# Edits to a minibinder against flagellar FliJ

The target is FliJ from Nitrospirota, a protein of the flagellar export apparatus. Its binding site spans a loop near the N-terminus and helical stretches from both ends of the sequence shown.

Target sequence: MKPKEPRFTPLLKYKSFIEDTMRQEMLNEAEKLALEEKRIFALEEIWSQAVEELKERQTRKGDPNEILMYHTYLNHLSLDIDSQRKRVIEAMERFNEKREYLIEATKERKIVEKVVEKGKKGMLDDANREEKKVMNETAQNRYLRDNC

Starting binder, 66 residues in three helices: MTLRELLRRFFRAVRDYIRALERGDDDGGNDAADEIDELFEQIRRAARDLPPDERSALLRELARSA

All structures and binding changes are computed rather than measured, reflecting how a prediction model judges each variant's interface. Each step edits the parent sequence, meaning the best design so far.

## Step 1: aspartate 34 to glutamine, arginine 44 to phenylalanine

In the binder's second helix, Asp34 has no steady target contact, while Arg44 rests against target Phe17. The pair of edits is likely a setback for predicted binding. The variant has no reliable placement on FliJ, and the two effects cannot be separated.

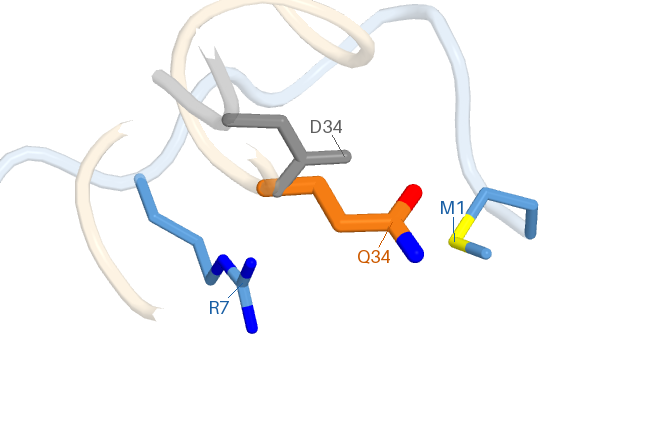
Aspartate 34 to glutamine, with the old side chain gray, the new one orange, and target Met1 and Arg7 blue. Dashes in these pictures mark polar contacts in a single prediction; the text goes by what most predictions agree on, which may be fewer bonds.

## Step 2: valine 14 to tryptophan

Val14, in the binder's first helix, sits against target Leu11. Tryptophan here seems to hurt modelled binding. No dependable pose emerges, but the large indole may crowd a space that fits valine.

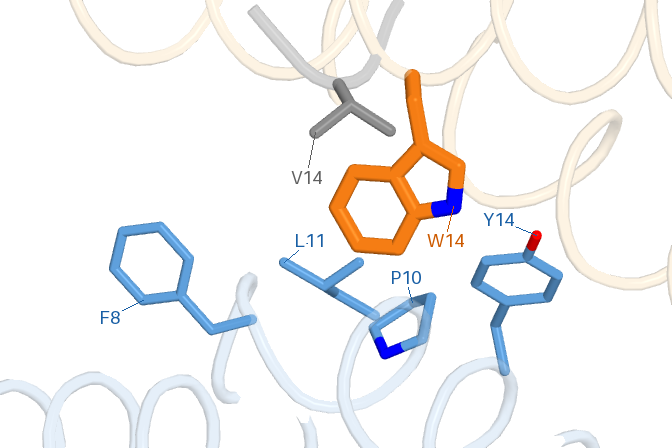
Valine 14 to tryptophan, near target Phe8, Pro10, Leu11 and Tyr14.

## Step 3: aspartate 34 to glutamate, arginine 44 to phenylalanine

Binder Asp34, without a steady partner, lengthens but keeps its charge, and Arg44 again becomes aromatic beside target Phe17. The predicted verdict is an impaired binder. Its placement is uncertain. Phenylalanine 44, shared with step 1, is a plausible cause but is never tested alone.

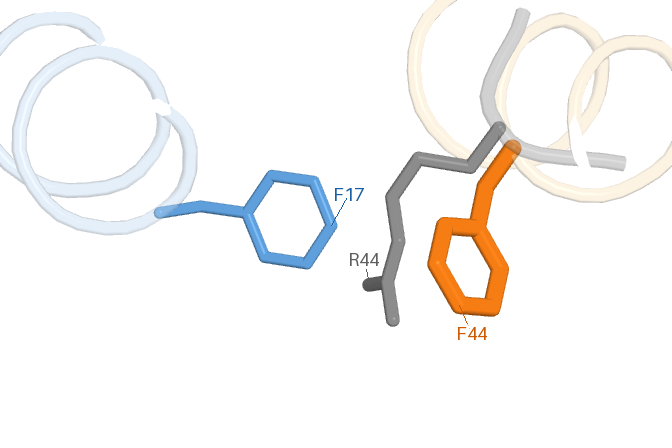
Arginine 44 to phenylalanine, overlaid on the parent pose beside target Phe17.

## Step 4: phenylalanine 40 to tyrosine

Phe40, in the binder's second helix, lies against target Tyr14 and Phe17. With tyrosine, the binder is predicted to grip the target less well. The bound arrangement is unresolved. The only addition is a hydroxyl, which may be costly to bury among aromatic rings.

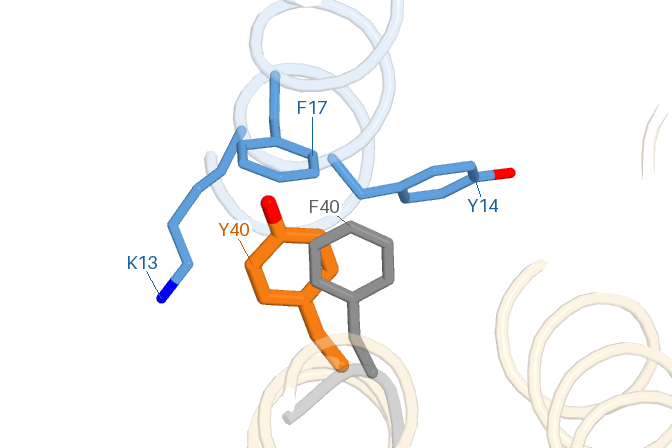
Phenylalanine 40 to tyrosine, overlaid on the parent pose near target Lys13, Tyr14 and Phe17.

## Step 5: aspartate 34 to proline

Binder Asp34 lies within the second helix and holds no target residue steadily. Against the parent sequence, proline likely loses on computed binding. The model cannot place the variant reliably. Proline lacks a backbone amide hydrogen and may distort this interface helix.

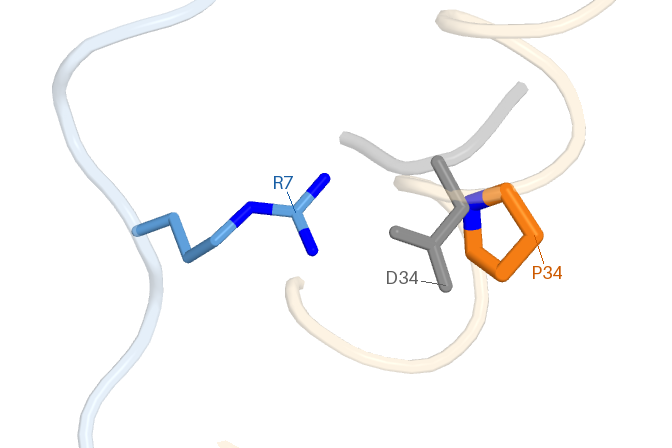
Aspartate 34 to proline, overlaid on the parent pose near target Arg7.

## Step 6: leucine 21 to valine, serine 56 to asparagine

Binder Leu21, in the first helix, has no steady partner, and Ser56, in the third, grazes target Met22, Glu25, Lys98 and Tyr101. In the prediction, this mutant looks like a step backward. No trustworthy contacts explain the result, though valine generally suits helices less well than leucine.

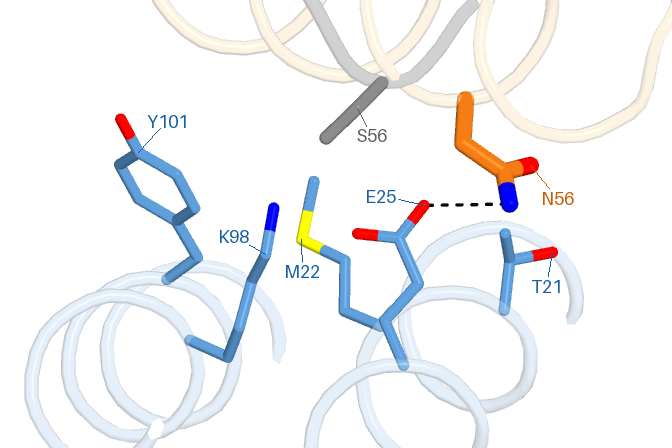
Serine 56 to asparagine, near target Thr21, Met22, Glu25, Lys98 and Tyr101.

## Step 7: phenylalanine 40 to lysine, serine 65 to asparagine

Binder Phe40 meets target Tyr14 and Phe17, while Ser65, in the binder's tail, brushes target Lys15 and Glu108. These edits are a predicted setback. The pose is uncertain. A charge in an aromatic patch is probably unfavorable, although the tail edit may also contribute.

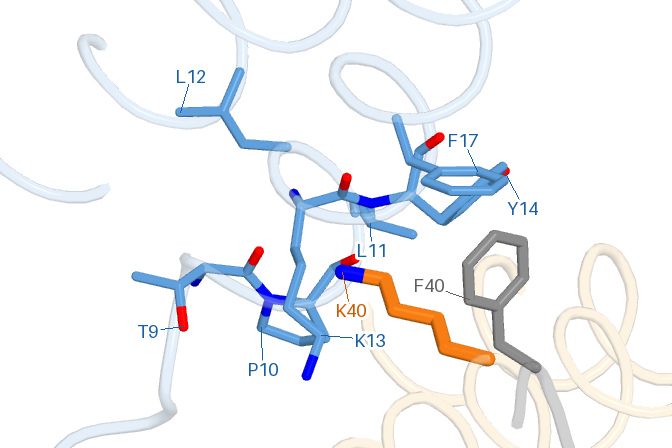
Phenylalanine 40 to lysine, overlaid on the parent pose near target Pro10, Lys13, Tyr14 and Phe17.

## Step 8: arginine 60 to valine, leucine 62 to valine

In the binder's third helix, Arg60 leans on target Met22 and Tyr101, and Leu62 lightly contacts target Tyr14, Lys15 and Ile18. The valines seem to hurt predicted binding. The complex is poorly defined, but these short, branched side chains may lose reach or weaken the helix.

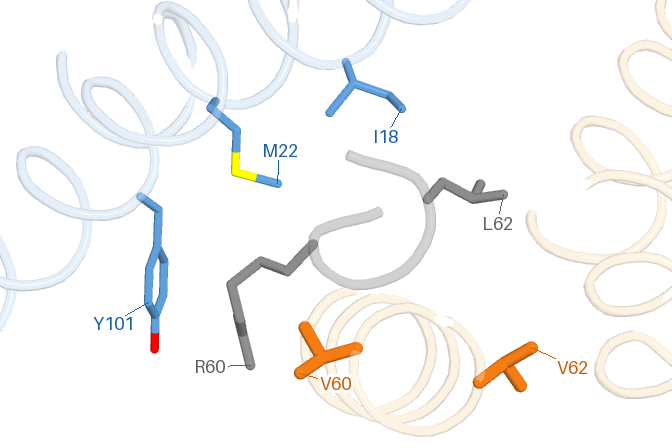
Arginine 60 and leucine 62 to valine, overlaid on the parent pose near target Ile18, Met22 and Tyr101.

## Step 9: asparagine 30 to aspartate

Asn30, in the binder's second helix, hydrogen bonds to the backbone of target Glu5. The computed verdict on aspartate is an impaired binder. No reliable pose results. Unlike asparagine, a charged aspartate side chain cannot donate a hydrogen bond, which may loosen the hold on the target's loop.

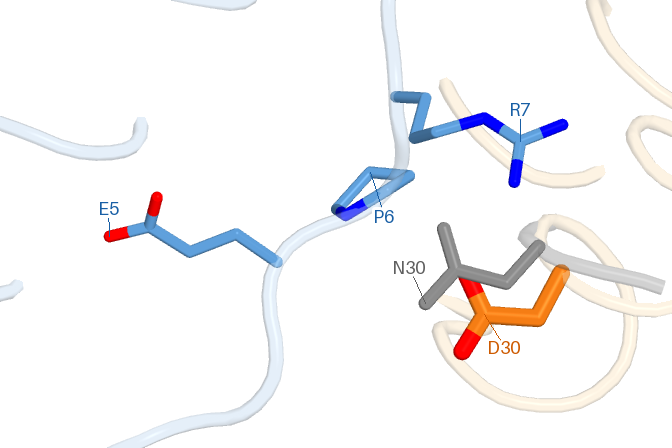
Asparagine 30 to aspartate, overlaid on the parent pose near target Glu5, Pro6 and Arg7.

## Step 10: leucine 21 to tyrosine, aspartate 37 to asparagine

Binder Leu21 lacks a steady contact, whereas Asp37, in the second helix, forms a salt bridge with target Lys13. With both edits, the binder is expected to grip worse. Its position is unresolved, and either the lost charge or the added bulk could be responsible.

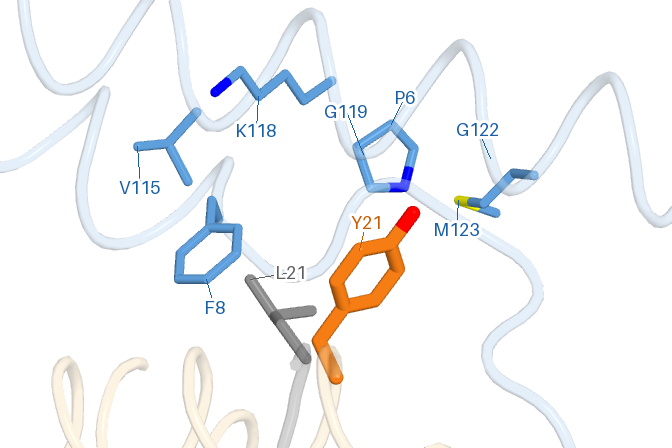
Leucine 21 to tyrosine, near target Pro6, Phe8, Val115, Gly119 and Met123.

## Step 11: asparagine 30 to histidine, phenylalanine 40 to leucine

Binder Asn30 bonds to the target's Glu5 backbone, and binder Phe40 contacts target Tyr14 and Phe17. Against the parent sequence, this pair likely loses on predicted binding. There is no credible pose, but both hydrogen bonding and aromatic packing may suffer. The starting design remains the parent sequence.

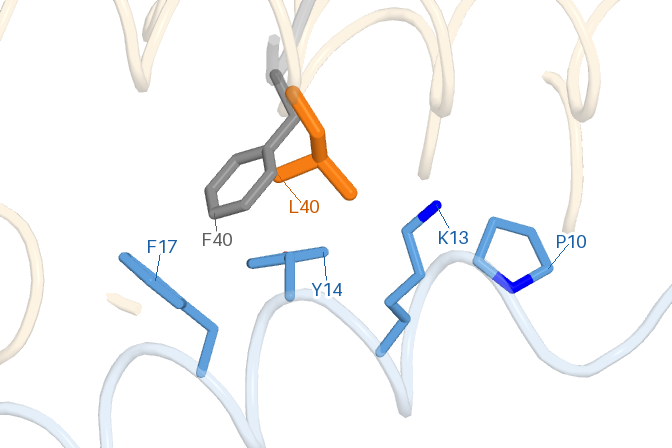
Phenylalanine 40 to leucine, overlaid on the parent pose near target Pro10, Lys13, Tyr14 and Phe17.

## Step 12: aspartate 26 to valine

Asp26, early in the binder's second helix, rests against target Lys4. The valine mutant looks like a large improvement in predicted binding.

Val26 nestles against target Pro6 and Met123. Elsewhere, binder Asn30 gains contact with target Arg7, and binder Asp37 loses its salt bridge to target Lys13. Proline and methionine offer a nonpolar surface, which valine can probably cover without the cost of stripping water from a carboxylate. The edit is carried forward.

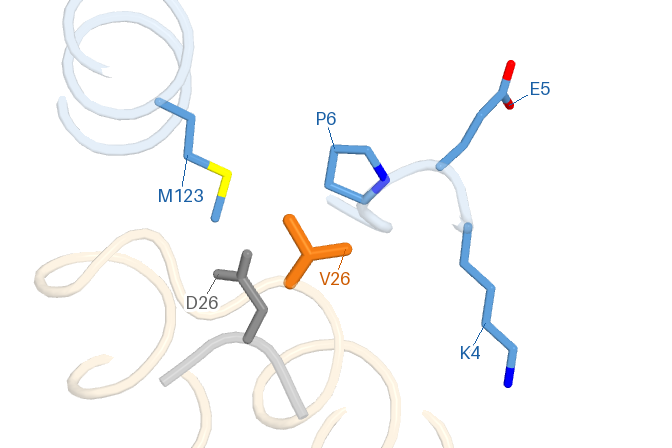
Aspartate 26 to valine, near target Lys4, Glu5, Pro6 and Met123.

## Step 13: arginine 44 to lysine

Binder Arg44 lies against target Phe17. Lysine is likely an improvement in modelled binding. It keeps the same charge and the same partner, so the contacts do not explain the gain. Lys44 joins Val26 in the parent sequence.

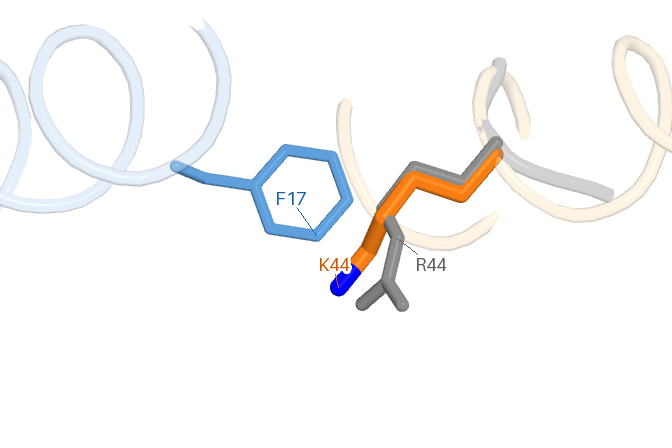
Arginine 44 to lysine, beside target Phe17.

## Step 14: alanine 63 to isoleucine

Ala63, in the binder's third helix, touches target Ala105 and makes a backbone hydrogen bond to target Lys15. Isoleucine seems neutral for predicted binding.

Ile63 keeps those contacts and reaches target Met22 and Glu104. Binder Phe40 gains target Ile18, while target Met22 exchanges binder Arg60 for Leu59. The added packing may be offset by this rearrangement. The parent sequence stays as it is.

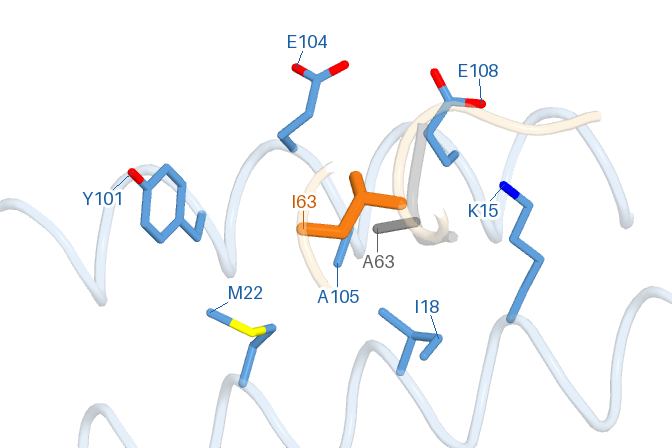
Alanine 63 to isoleucine, near target Lys15, Met22, Glu104 and Ala105.

## Step 15: leucine 21 to threonine, aspartate 34 to glutamate

In the current parent sequence, Leu21 sits against target Phe8 and Gly119, and Asp34 forms a salt bridge with target Arg7. The predicted verdict is an impaired binder.

Both new residues only skim those partners. Binder Ile18 loses target Leu11 and binder Ile36 loses target Pro10, although binder Tyr17 and Asn30 gain target Arg7 and Pro6, respectively. Threonine may be too small and polar, or glutamate poorly sized for the salt bridge. Neither edit is kept.

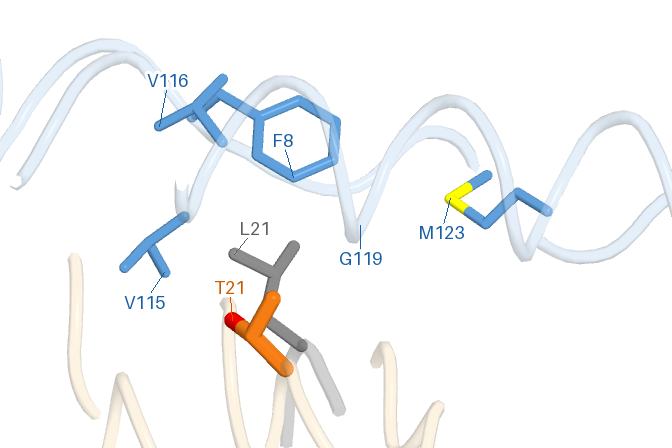
Leucine 21 to threonine, near target Phe8, Val115, Val116, Gly119 and Met123.

## Step 16: glycine 29 to valine, leucine 59 to tyrosine

Gly29, in the binder's second helix, has no steady partner, and Leu59, in the third, contacts target Thr21. With these edits, the binder is predicted to grip the target better.

Val29 brushes target Pro6 and Arg7, while Tyr59 spans target Phe17 and Thr21. Binder Asn30 gains target Pro6 and binder Ser56 hydrogen bonds to target Glu25, though binder Arg60 nears the like charge of target Lys98. The broader ring may improve packing, and replacing glycine may steady the helix. Neither effect is isolated, and both edits are carried forward.

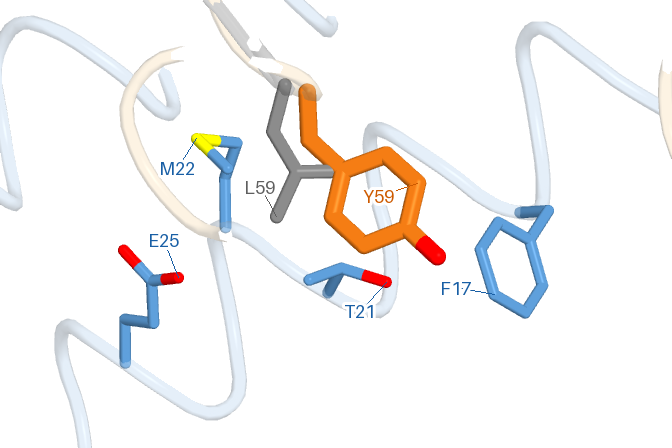
Leucine 59 to tyrosine, near target Phe17, Thr21, Met22 and Glu25.

## Step 17: aspartate 37 to glutamate, alanine 63 to isoleucine

Binder Asp37 now forms a salt bridge with target Arg7, and the backbone of binder Ala63 bonds to target Lys15. Against the parent sequence, the pair likely wins on predicted binding.

Both interactions persist. Glu37 also reaches target Pro10, and Ile63 settles among target Ile18, Met22, Tyr101, Glu104 and Ala105. Binder Leu21 and Phe40 gain target Val116 and Ile18, respectively, and binder Leu62 adds a backbone hydrogen bond to target Tyr14. Since isoleucine alone is neutral in step 14, the gain could reflect glutamate, the combination or the changed parent sequence. Both edits are kept.

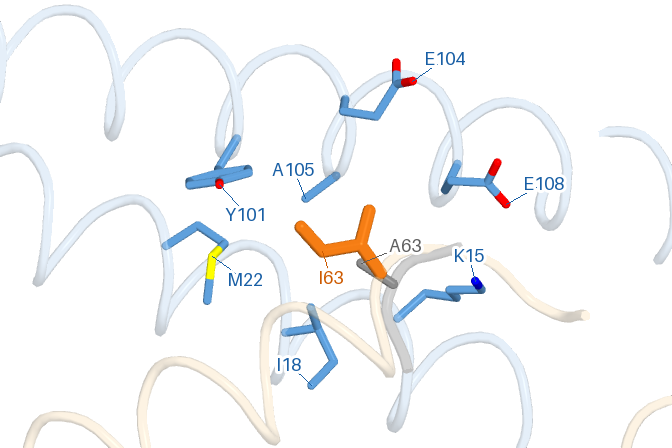
Alanine 63 to isoleucine, near target Lys15, Ile18, Met22, Tyr101, Glu104 and Ala105.

## The best design and what the target favors

The step 17 variant ranks highest, with a confidently modelled interface and far better predicted binding than the start. It carries Val26, Val29, Glu37, Lys44, Tyr59 and Ile63.

Final sequence: MTLRELLRRFFRAVRDYIRALERGDVDGVNDAADEIEELFEQIKRAARDLPPDERSALYRELIRSA

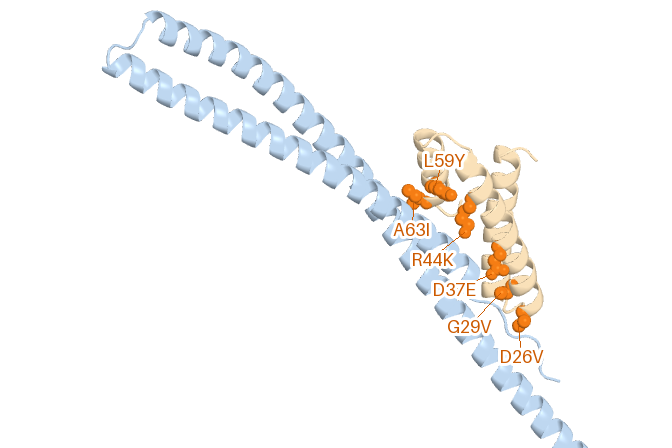
The whole final complex, with the target pale blue, the binder pale orange and side chains that differ from the start as orange spheres.

The predictions most clearly favor a nonpolar side chain, valine over aspartate, at binder position 26, facing target Pro6 and Met123. Nearby, they favor asparagine at binder position 30 to hydrogen bond with the target's loop backbone, and the best design pairs its acidic Asp34 and Glu37 with target Arg7.

Along the target's helices, the predictions favor fitted hydrophobic packing. Binder Val14 meets target Leu11, binder Leu21 reaches target Val116 and Gly119, and binder Phe40 covers target Tyr14, Phe17 and Ile18. Lysine is preferred to arginine at binder position 44. An aromatic residue at 59 and a larger aliphatic one at 63 extend the binder's contact surface, though each is favored only alongside another edit.

The predictions argue against binder tryptophan at 14, aspartate at 30, proline at 34 and even an added hydroxyl at 40. Paired edits also suggest caution about replacing Leu21, placing phenylalanine at 44, or shortening positions 60 and 62 to valine.